# Tracing changes in a minibinder against an archaeal DUF2110 protein

The target is an archaeal protein of the DUF2110 family, possibly a single domain of it. Its binding site combines the exposed edge of a β-sheet with a neighboring helix. The binder was a 92-residue miniprotein.

Target sequence: MTSNQYVAIAWEGSREESLPLQAILRTEGYVFTVEENEDFISIEVQIENESIRQLRDDVDALLVHFSSLED

Starting binder: MSAFERFREEMRREFGGRVFAAEFGSDEAPNLLLAAAGIPPDASRETARRLRRIRERMIREFLDRLDRGEPPMSSEEAQRRIRREIRRVLAQ

Backbone model:
Amino acid sequence: MTSNQYVAIAWEGSREESLPLQAILRTEGYVFTVEENEDFISIEVQIENESIRQLRDDVDALLVHFSSLED
Amino acid sequence: MSAFERFREEMRREFGGRVFAAEFGSDEAPNLLLAAAGIPPDASRETARRLRRIRERMIREFLDRLDRGEPPMSSEEAQRRIRREIRRVLAQ
Repeated sequence: MTSNQYVAIAWEGSREESLPLQAILRTEGYVFTVEENEDFISIEVQIENESIRQLRDDVDALLVHFSSLED
Repeated sequence: MSAFERFREEMRREFGGRVFAAEFGSDEAPNLLLAAAGIPPDASRETARRLRRIRERMIREFLDRLDRGEPPMSSEEAQRRIRREIRRVLAQ
């Protein structure tokens, strides 16, 4: 009954690039889907929370993971 | 196909490369924000990093404004800002 707020973050890359990301998402317990396209892998991560502050913190943690893998 | 997926396809055509996108919403107001930045396939590693950070800054700013109780930025406004920042990064 309580309305949640959500952020979906999409990432695109090669299959090889996606493997360490998928491992992190799995280990940290994120909810995500993987779509294989002809030229790339698309990953969509879903984050939900009733609190905007908590949602912001959760999203920031995810964005840090993306940055660390892409550097 | 969801609205977010359709949005990503549109942006992929516009940017000509990999798209890094975000959606914000709630059960009551889905797709309240849709925003994306693209990375040209021939971008240098540093240029790609700067482009990815544009999306990150936009998402953080959007959520920070909501946390402060301020009016949310529209998808159109967010995308105009993103395009402006992309031009700035790609300019000499």

All complexes here were modeled, so structures and binding outcomes alike are predictions, not measurements. Each trial was made on the working design, the best so far, and compared with it.

## Trial 1: I59F+R60E

Variant I59F+R60E showed a predicted loss in affinity. In the binder's second helix, Phe59 packed against target Val59 and Leu63, but Glu60 gave up the arginine's salt bridge to target Asp60. Placing one acid near another may have outweighed the added packing.

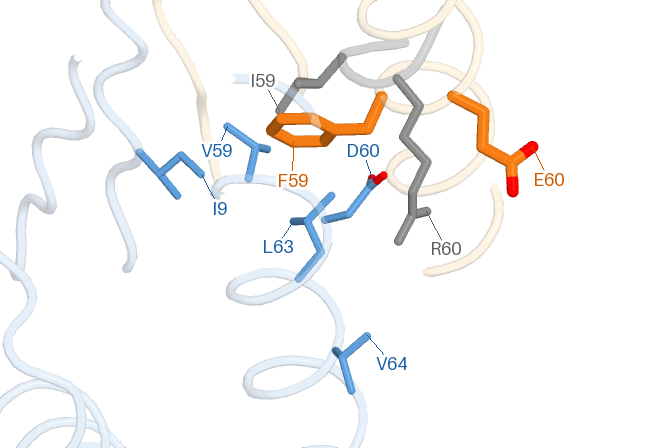
I59F+R60E near target Val59, Asp60 and Leu63, with old side chains gray, new ones orange and target residues blue. Each close-up shows one of several predicted models, with close polar atoms joined by dashes; the text goes by what most predictions agree on, which may be fewer bonds.

## Trial 2: F20M+L63N

My read on F20M+L63N was a large loss in predicted affinity. Met20, in the binder's first strand, kept contact with target Trp11 and added Phe66. In the second helix, Leu63 had packed against target Val7, Arg56 and Val59, whereas Asn63 retained only Arg56. A polar amide probably suited this greasy patch poorly.

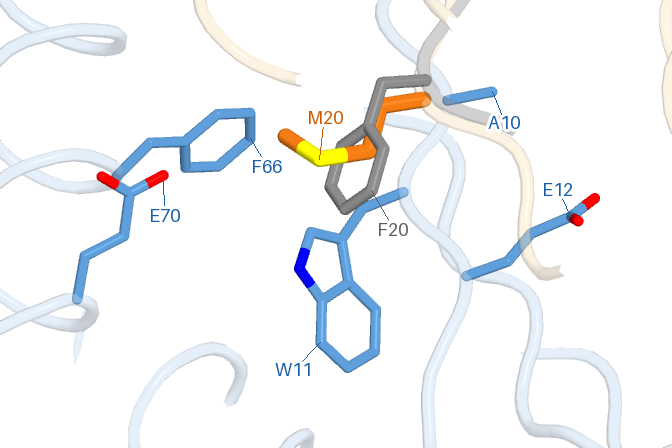
F20M beside target Trp11 and Phe66.

## Trial 3: A21L+D67R

Compared with the working design, A21L+D67R produced much looser predicted binding. The binder could not be placed reliably. Its Ala21 had shared a backbone hydrogen bond with target Ala10, and its Asp67 a salt bridge with target Arg56. Leucine may have crowded the paired strands, while arginine risked repulsion.

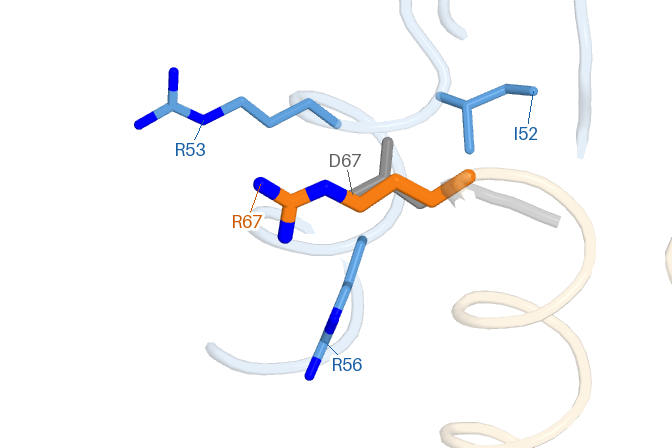
D67R near target Arg53 and Arg56.

## Trial 4: A21E+L63Y

Variant A21E+L63Y was predicted to be strongly affinity-lowering. No dependable complex emerged. Binder position 21 again grew, this time gaining a charge, and Tyr63 brought a hydroxyl to a largely nonpolar patch. Either could have been responsible.

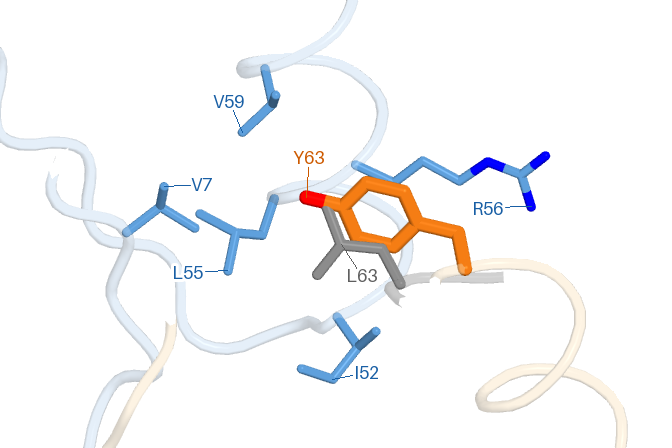
L63Y near target Val7, Leu55 and Val59.

## Trial 5: A21Y+P30A

Modeled against the target, A21Y+P30A gave a large loss in affinity. The binding mode was again uncertain. The binder's loop residue Pro30 had only grazed target Tyr6, so suspicion fell on bulk at position 21, although removing a proline can also loosen a loop.

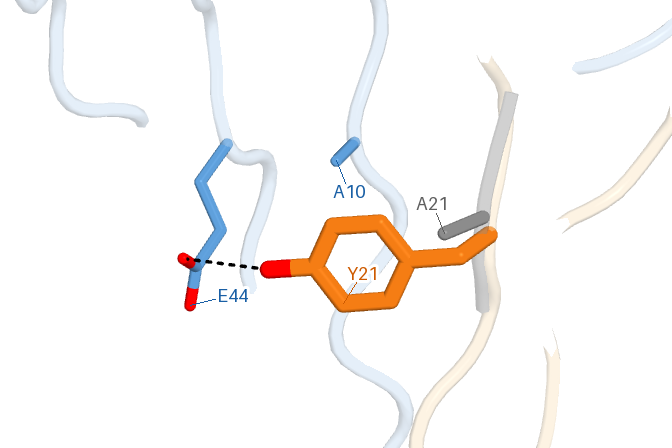
A21Y beside target Ala10 and Glu44.

## Trial 6: R12K+L63F

For R12K+L63F, the models suggested no real difference in affinity. Lys12, in the binder's first helix, preserved the arginine's salt bridge to target Glu12 and its packing on Phe40. Binder Phe63 traded target Val7 for Ile52 and Leu55, while the binder's salt bridge to Asp60 disappeared. The pair was not kept.

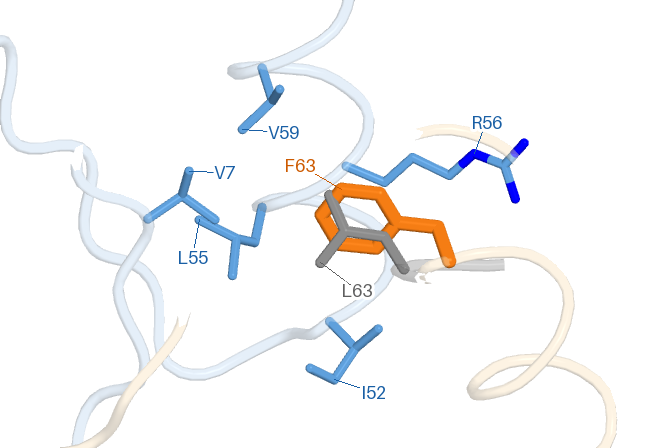
L63F among target Val7, Ile52, Leu55, Arg56 and Val59.

## Trial 7: F24L+R60M

F24L+R60M produced roughly equivalent predicted binding. On the binder's first strand, Phe24 had touched target Gln5, Ile52 and Leu55, whereas Leu24 settled against Val7. Binder Met60 replaced the Asp60 salt bridge with packing along target Arg56, Asp60 and Leu63, suggesting that the bridge was dispensable. The working design stayed unchanged.

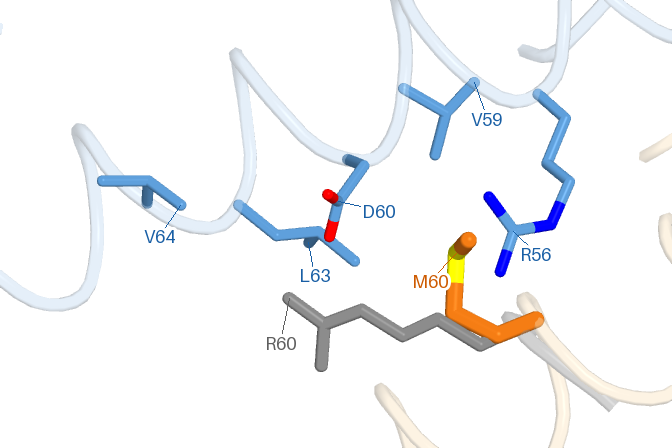
R60M near target Arg56, Asp60 and Leu63.

## Trial 8: V19L+S26P

Variant V19L+S26P was computed to be strongly affinity-lowering. Binder Leu19 still hydrogen-bonded to target Glu12, but Pro26 lost the serine's packing on target Gln5, and binder Phe24 slipped off Gln5 and Ile52. Proline restricts the backbone and lacks an amide hydrogen, so it may have distorted the strand's end.

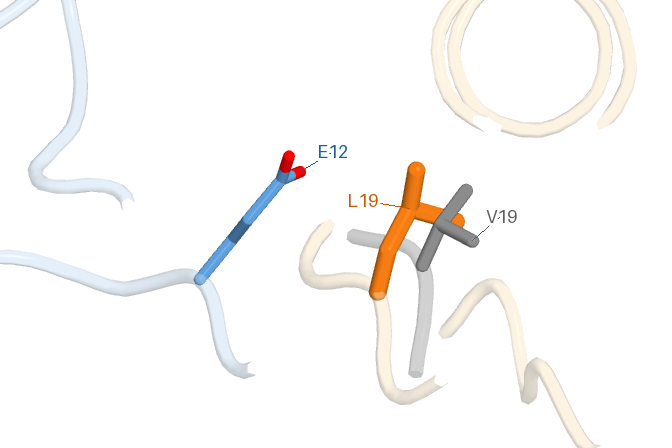
V19L beside target Glu12.

## Trial 9: R18Q+D64S

Variant R18Q+D64S showed a predicted gain in affinity. At the start of the binder's first strand, Arg18 had lain against target Glu12 and Gly13 and formed a salt bridge with Glu17; Gln18 packed on Trp11 instead. Binder Ser64 replaced a salt bridge to target Arg56 with a hydrogen bond, and binder Arg8 gained a salt bridge to target Glu12. Neutral polar groups apparently served well here, though neither change could be credited alone. Both entered the working design.

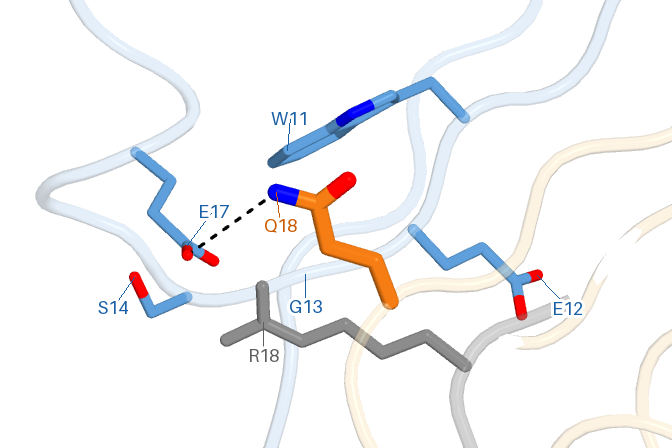
R18Q near target Trp11, Glu12 and Glu17.

## Trial 10: Q18R+F24T

I read Q18R+F24T as a predicted loss in affinity. The binder's restored Arg18 recovered target Glu17 but left Trp11, and binder Arg8 lost its bridge to target Glu12. Binder Thr24 touched target Val7 and hydrogen-bonded to the Tyr6 backbone, perhaps a poor exchange for the ring's packing on Ile52 and Leu55.

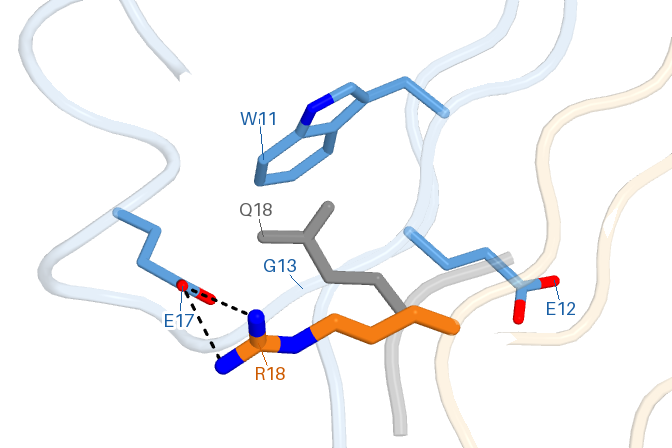
Q18R near target Trp11 and Glu17.

## Trial 11: Q18F+N31L

Against the working design, Q18F+N31L produced looser predicted binding. Binder Phe18 moved from target Trp11 to Glu12, Gly13 and Phe40, and the bridge from binder Arg8 to target Glu12 vanished again. In the binder's loop, Leu31 lost the asparagine's hydrogen bond to target Tyr6. Extra nonpolar surface apparently did not repay the lost polar contacts.

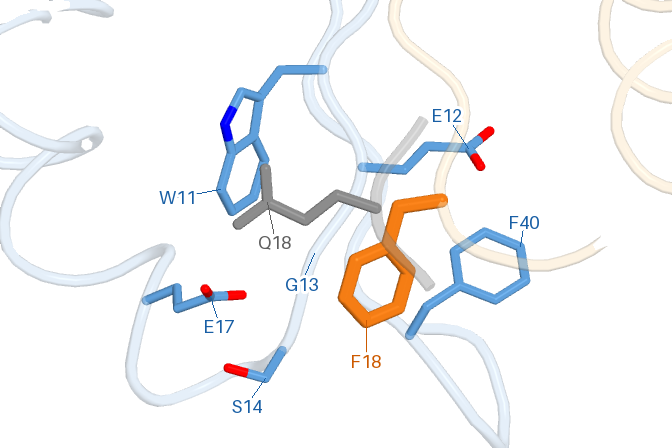
Q18F near target Trp11, Glu12, Gly13 and Phe40.

## Trial 12: R12Q+E28Y

Variant R12Q+E28Y was predicted to lower affinity sharply. It yielded no trustworthy complex. The binder's loop residue Glu28 had merely brushed target Met1 and Ser3, so the likelier cause was removing the positive charge that paired with target Glu12.

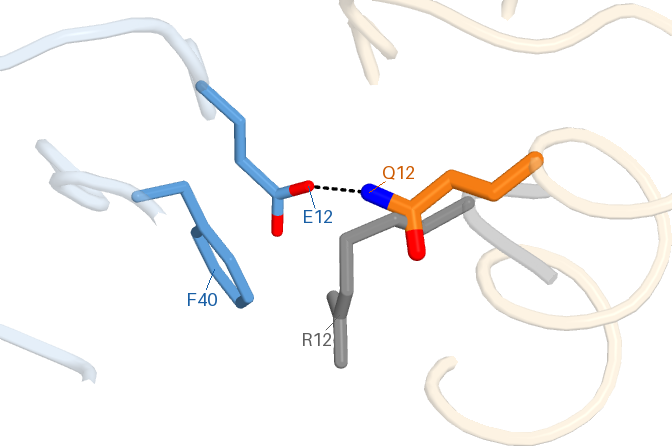
R12Q beside target Glu12 and Phe40.

## Trial 13: E23L+E28F

Variant E23L+E28F showed a large computed loss in affinity. Its position on the target was unresolved. Binder Glu23 had paired with target Ala8 through its backbone, which leucine could also do in principle, so the contacts offered no clear explanation. The aromatic ring in the binder's loop may have contributed.

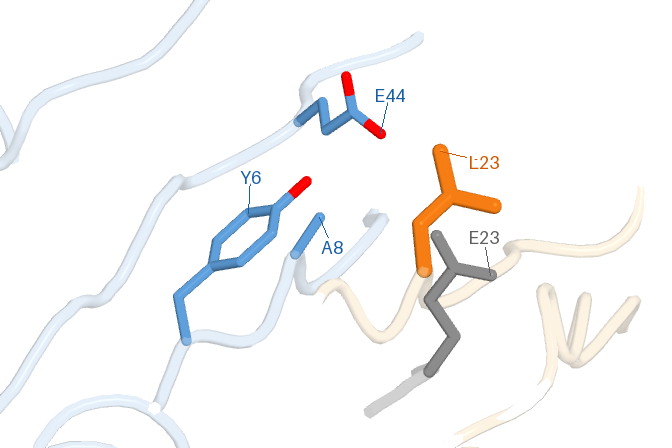
E23L near target Tyr6, Ala8 and Glu44.

## Trial 14: R12E+Q18L

My reading of R12E+Q18L was a steep drop in predicted affinity. No reliable arrangement was found. The binder's new Glu12 would have faced the target's Glu12, turning attraction into likely repulsion, while Leu18 removed the binder's amide beside target Trp11.

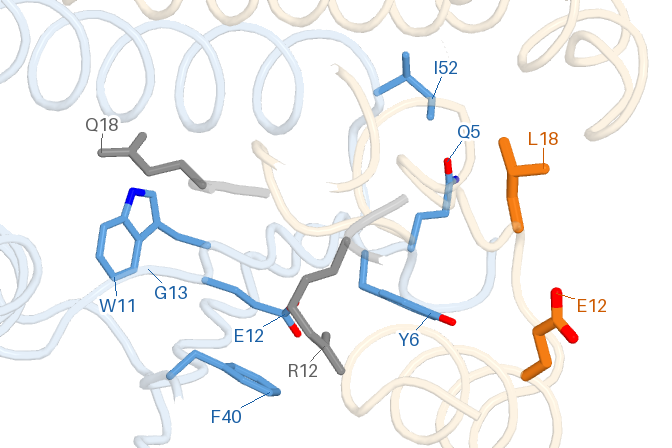
R12E+Q18L laid onto the earlier design's pose, near target Trp11, Glu12 and Phe40.

## Trial 15: G25S+G38A

G25S+G38A produced tighter predicted binding. Binder Ser25 kept the glycine's backbone hydrogen bond to target Tyr6, and position 38, in the second strand, made no lasting target contact before or after. Binder Leu66 gained packing on target Ile52, while binder Asn31 lost its bond to Tyr6. These shifts explained little, but replacing flexible glycines may have steadied the binder's strands. Both changes were carried forward.

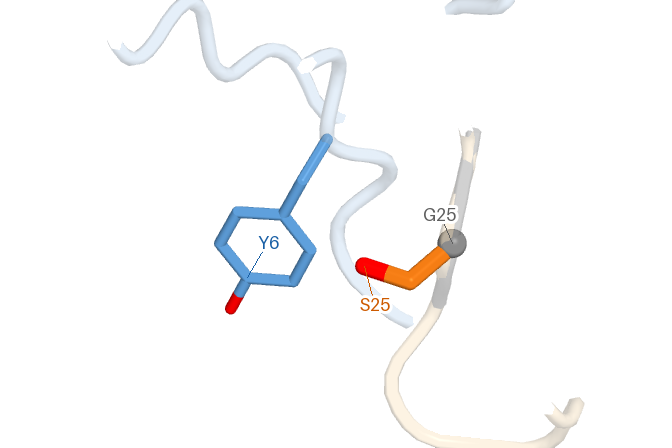
G25S beside target Tyr6.

## Trial 16: E28K+L63F

Variant E28K+L63F was predicted to be affinity-enhancing. Binder Phe63 kept target Arg56 and exchanged Val59 for Ile52 and Leu55, plausibly filling the nonpolar patch better. Binder Lys28 only skimmed target Ser3, though its charge may have suited this acidic target. L63F had brought no gain alongside R12K in an earlier design, so the ring could not take sole credit. Both changes joined the working design.

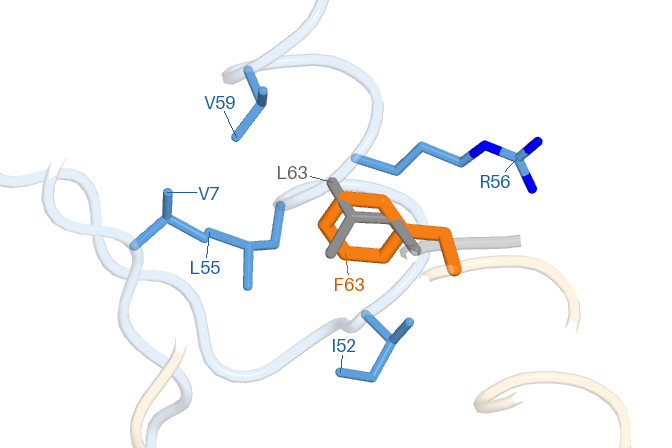
L63F among target Ile52, Leu55, Arg56 and Val59.

## Trial 17: R12D+F20Y

For R12D+F20Y, the models pointed to a large loss in affinity. Binder Asp12 lost hold of target Glu12 and Phe40, and nearby Arg8 lost its bridge to target Glu44. Binder Phe20 had by now nestled against target Ile9, Leu63 and Phe66, but Tyr20 turned toward Trp11 and Glu12, hydrogen-bonding to the latter's backbone. Both a charge pair and a hydrophobic anchor were thus missing.

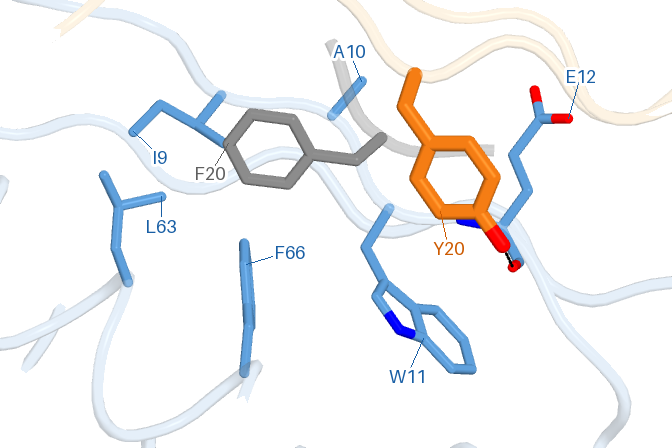
F20Y near target Ile9, Trp11, Glu12, Leu63 and Phe66.

## Trial 18: R8K+A21F

Relative to the working design, R8K+A21F produced much looser predicted binding. Binder Arg8 had packed on target Ala10 and bridged both Glu12 and Glu44, whereas Lys8, with its more compact charged group, scarcely reached Glu12. Binder Phe21 kept its backbone bond and packed on Ala10, while binder Phe4 lost contact there. The new ring may have displaced the first helix.

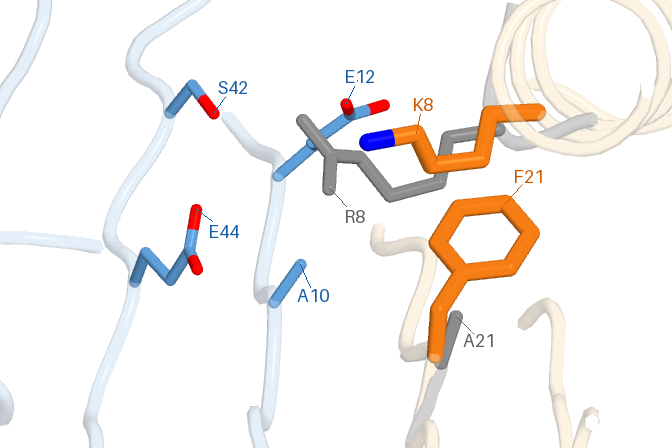
R8K+A21F near target Ala10, Glu12 and Glu44.

## Trial 19: E23K+L34K

Variant E23K+L34K was computed to be strongly affinity-lowering. Binder Lys23 kept the backbone bond to target Ala8 and added packing there. In the binder's second strand, Lys34 abandoned the leucine's contact with target Val7. A charge at this nonpolar spot was plausibly costly, though its effect was not isolated.

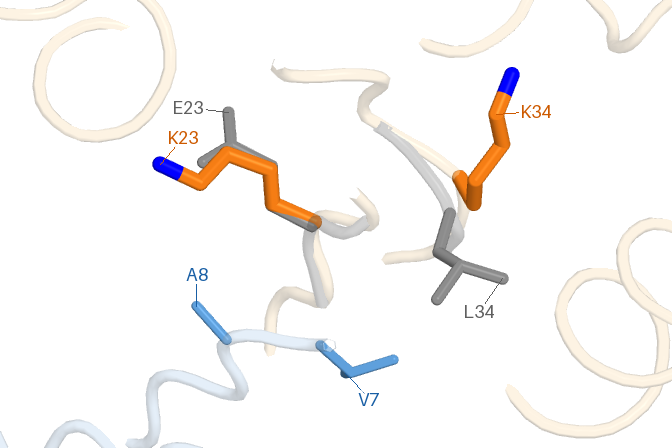
E23K+L34K near target Val7 and Ala8.

## The final design

The best design came from trial 16 and carried R18Q+G25S+E28K+G38A+L63F+D64S. It was predicted to bind far better than the starting design, with a confidently modeled interface.

Final binder: MSAFERFREEMRREFGGQVFAAEFSSDKAPNLLLAAAAIPPDASRETARRLRRIRERMIREFFSRLDRGEPPMSSEEAQRRIRREIRRVLAQ

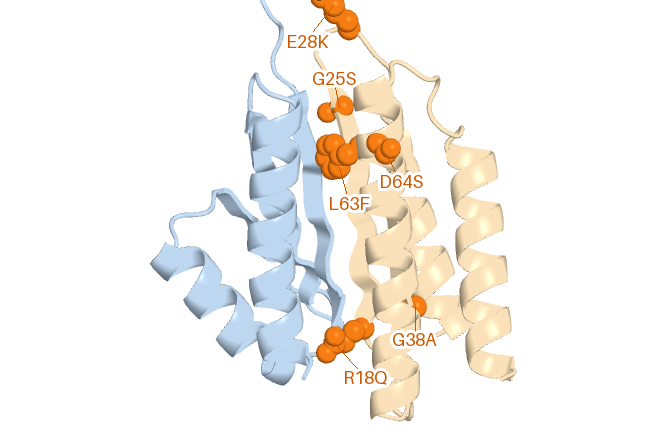
The final complex, with the target pale blue, the binder pale orange and side chains that differ from the start as orange spheres.

## What this target wants

The predictions favor a binder strand that extends the target's sheet, with binder positions 19, 21, 23 and 25 pairing through their backbones with target Glu12, Ala10, Ala8 and Tyr6. Along that strand they favor glutamine at 18, alanine at 21, glutamate at 23 and serine at 25 and 26.

They also favor nonpolar packing: binder Phe20 against target Ile9, Leu63 and Phe66, binder Leu34 against Val7, and binder Phe24, Phe63 and Leu66 around Ile52. Leucine appeared tolerable at 24 and 63. Complementary charges complete the interface, with binder Arg8 facing target Glu12 and Glu44, arginine or lysine at binder position 12 facing Glu12, binder Arg52 and Arg55 facing Glu70, and binder Asp67 facing Arg56.

In the binder, the predictions argue against larger residues at 21, neutral or acidic residues at 12, proline at 26 and polar groups at 20, 24, 34 or 63. Because every change was tried with a partner, these preferences remain inferences.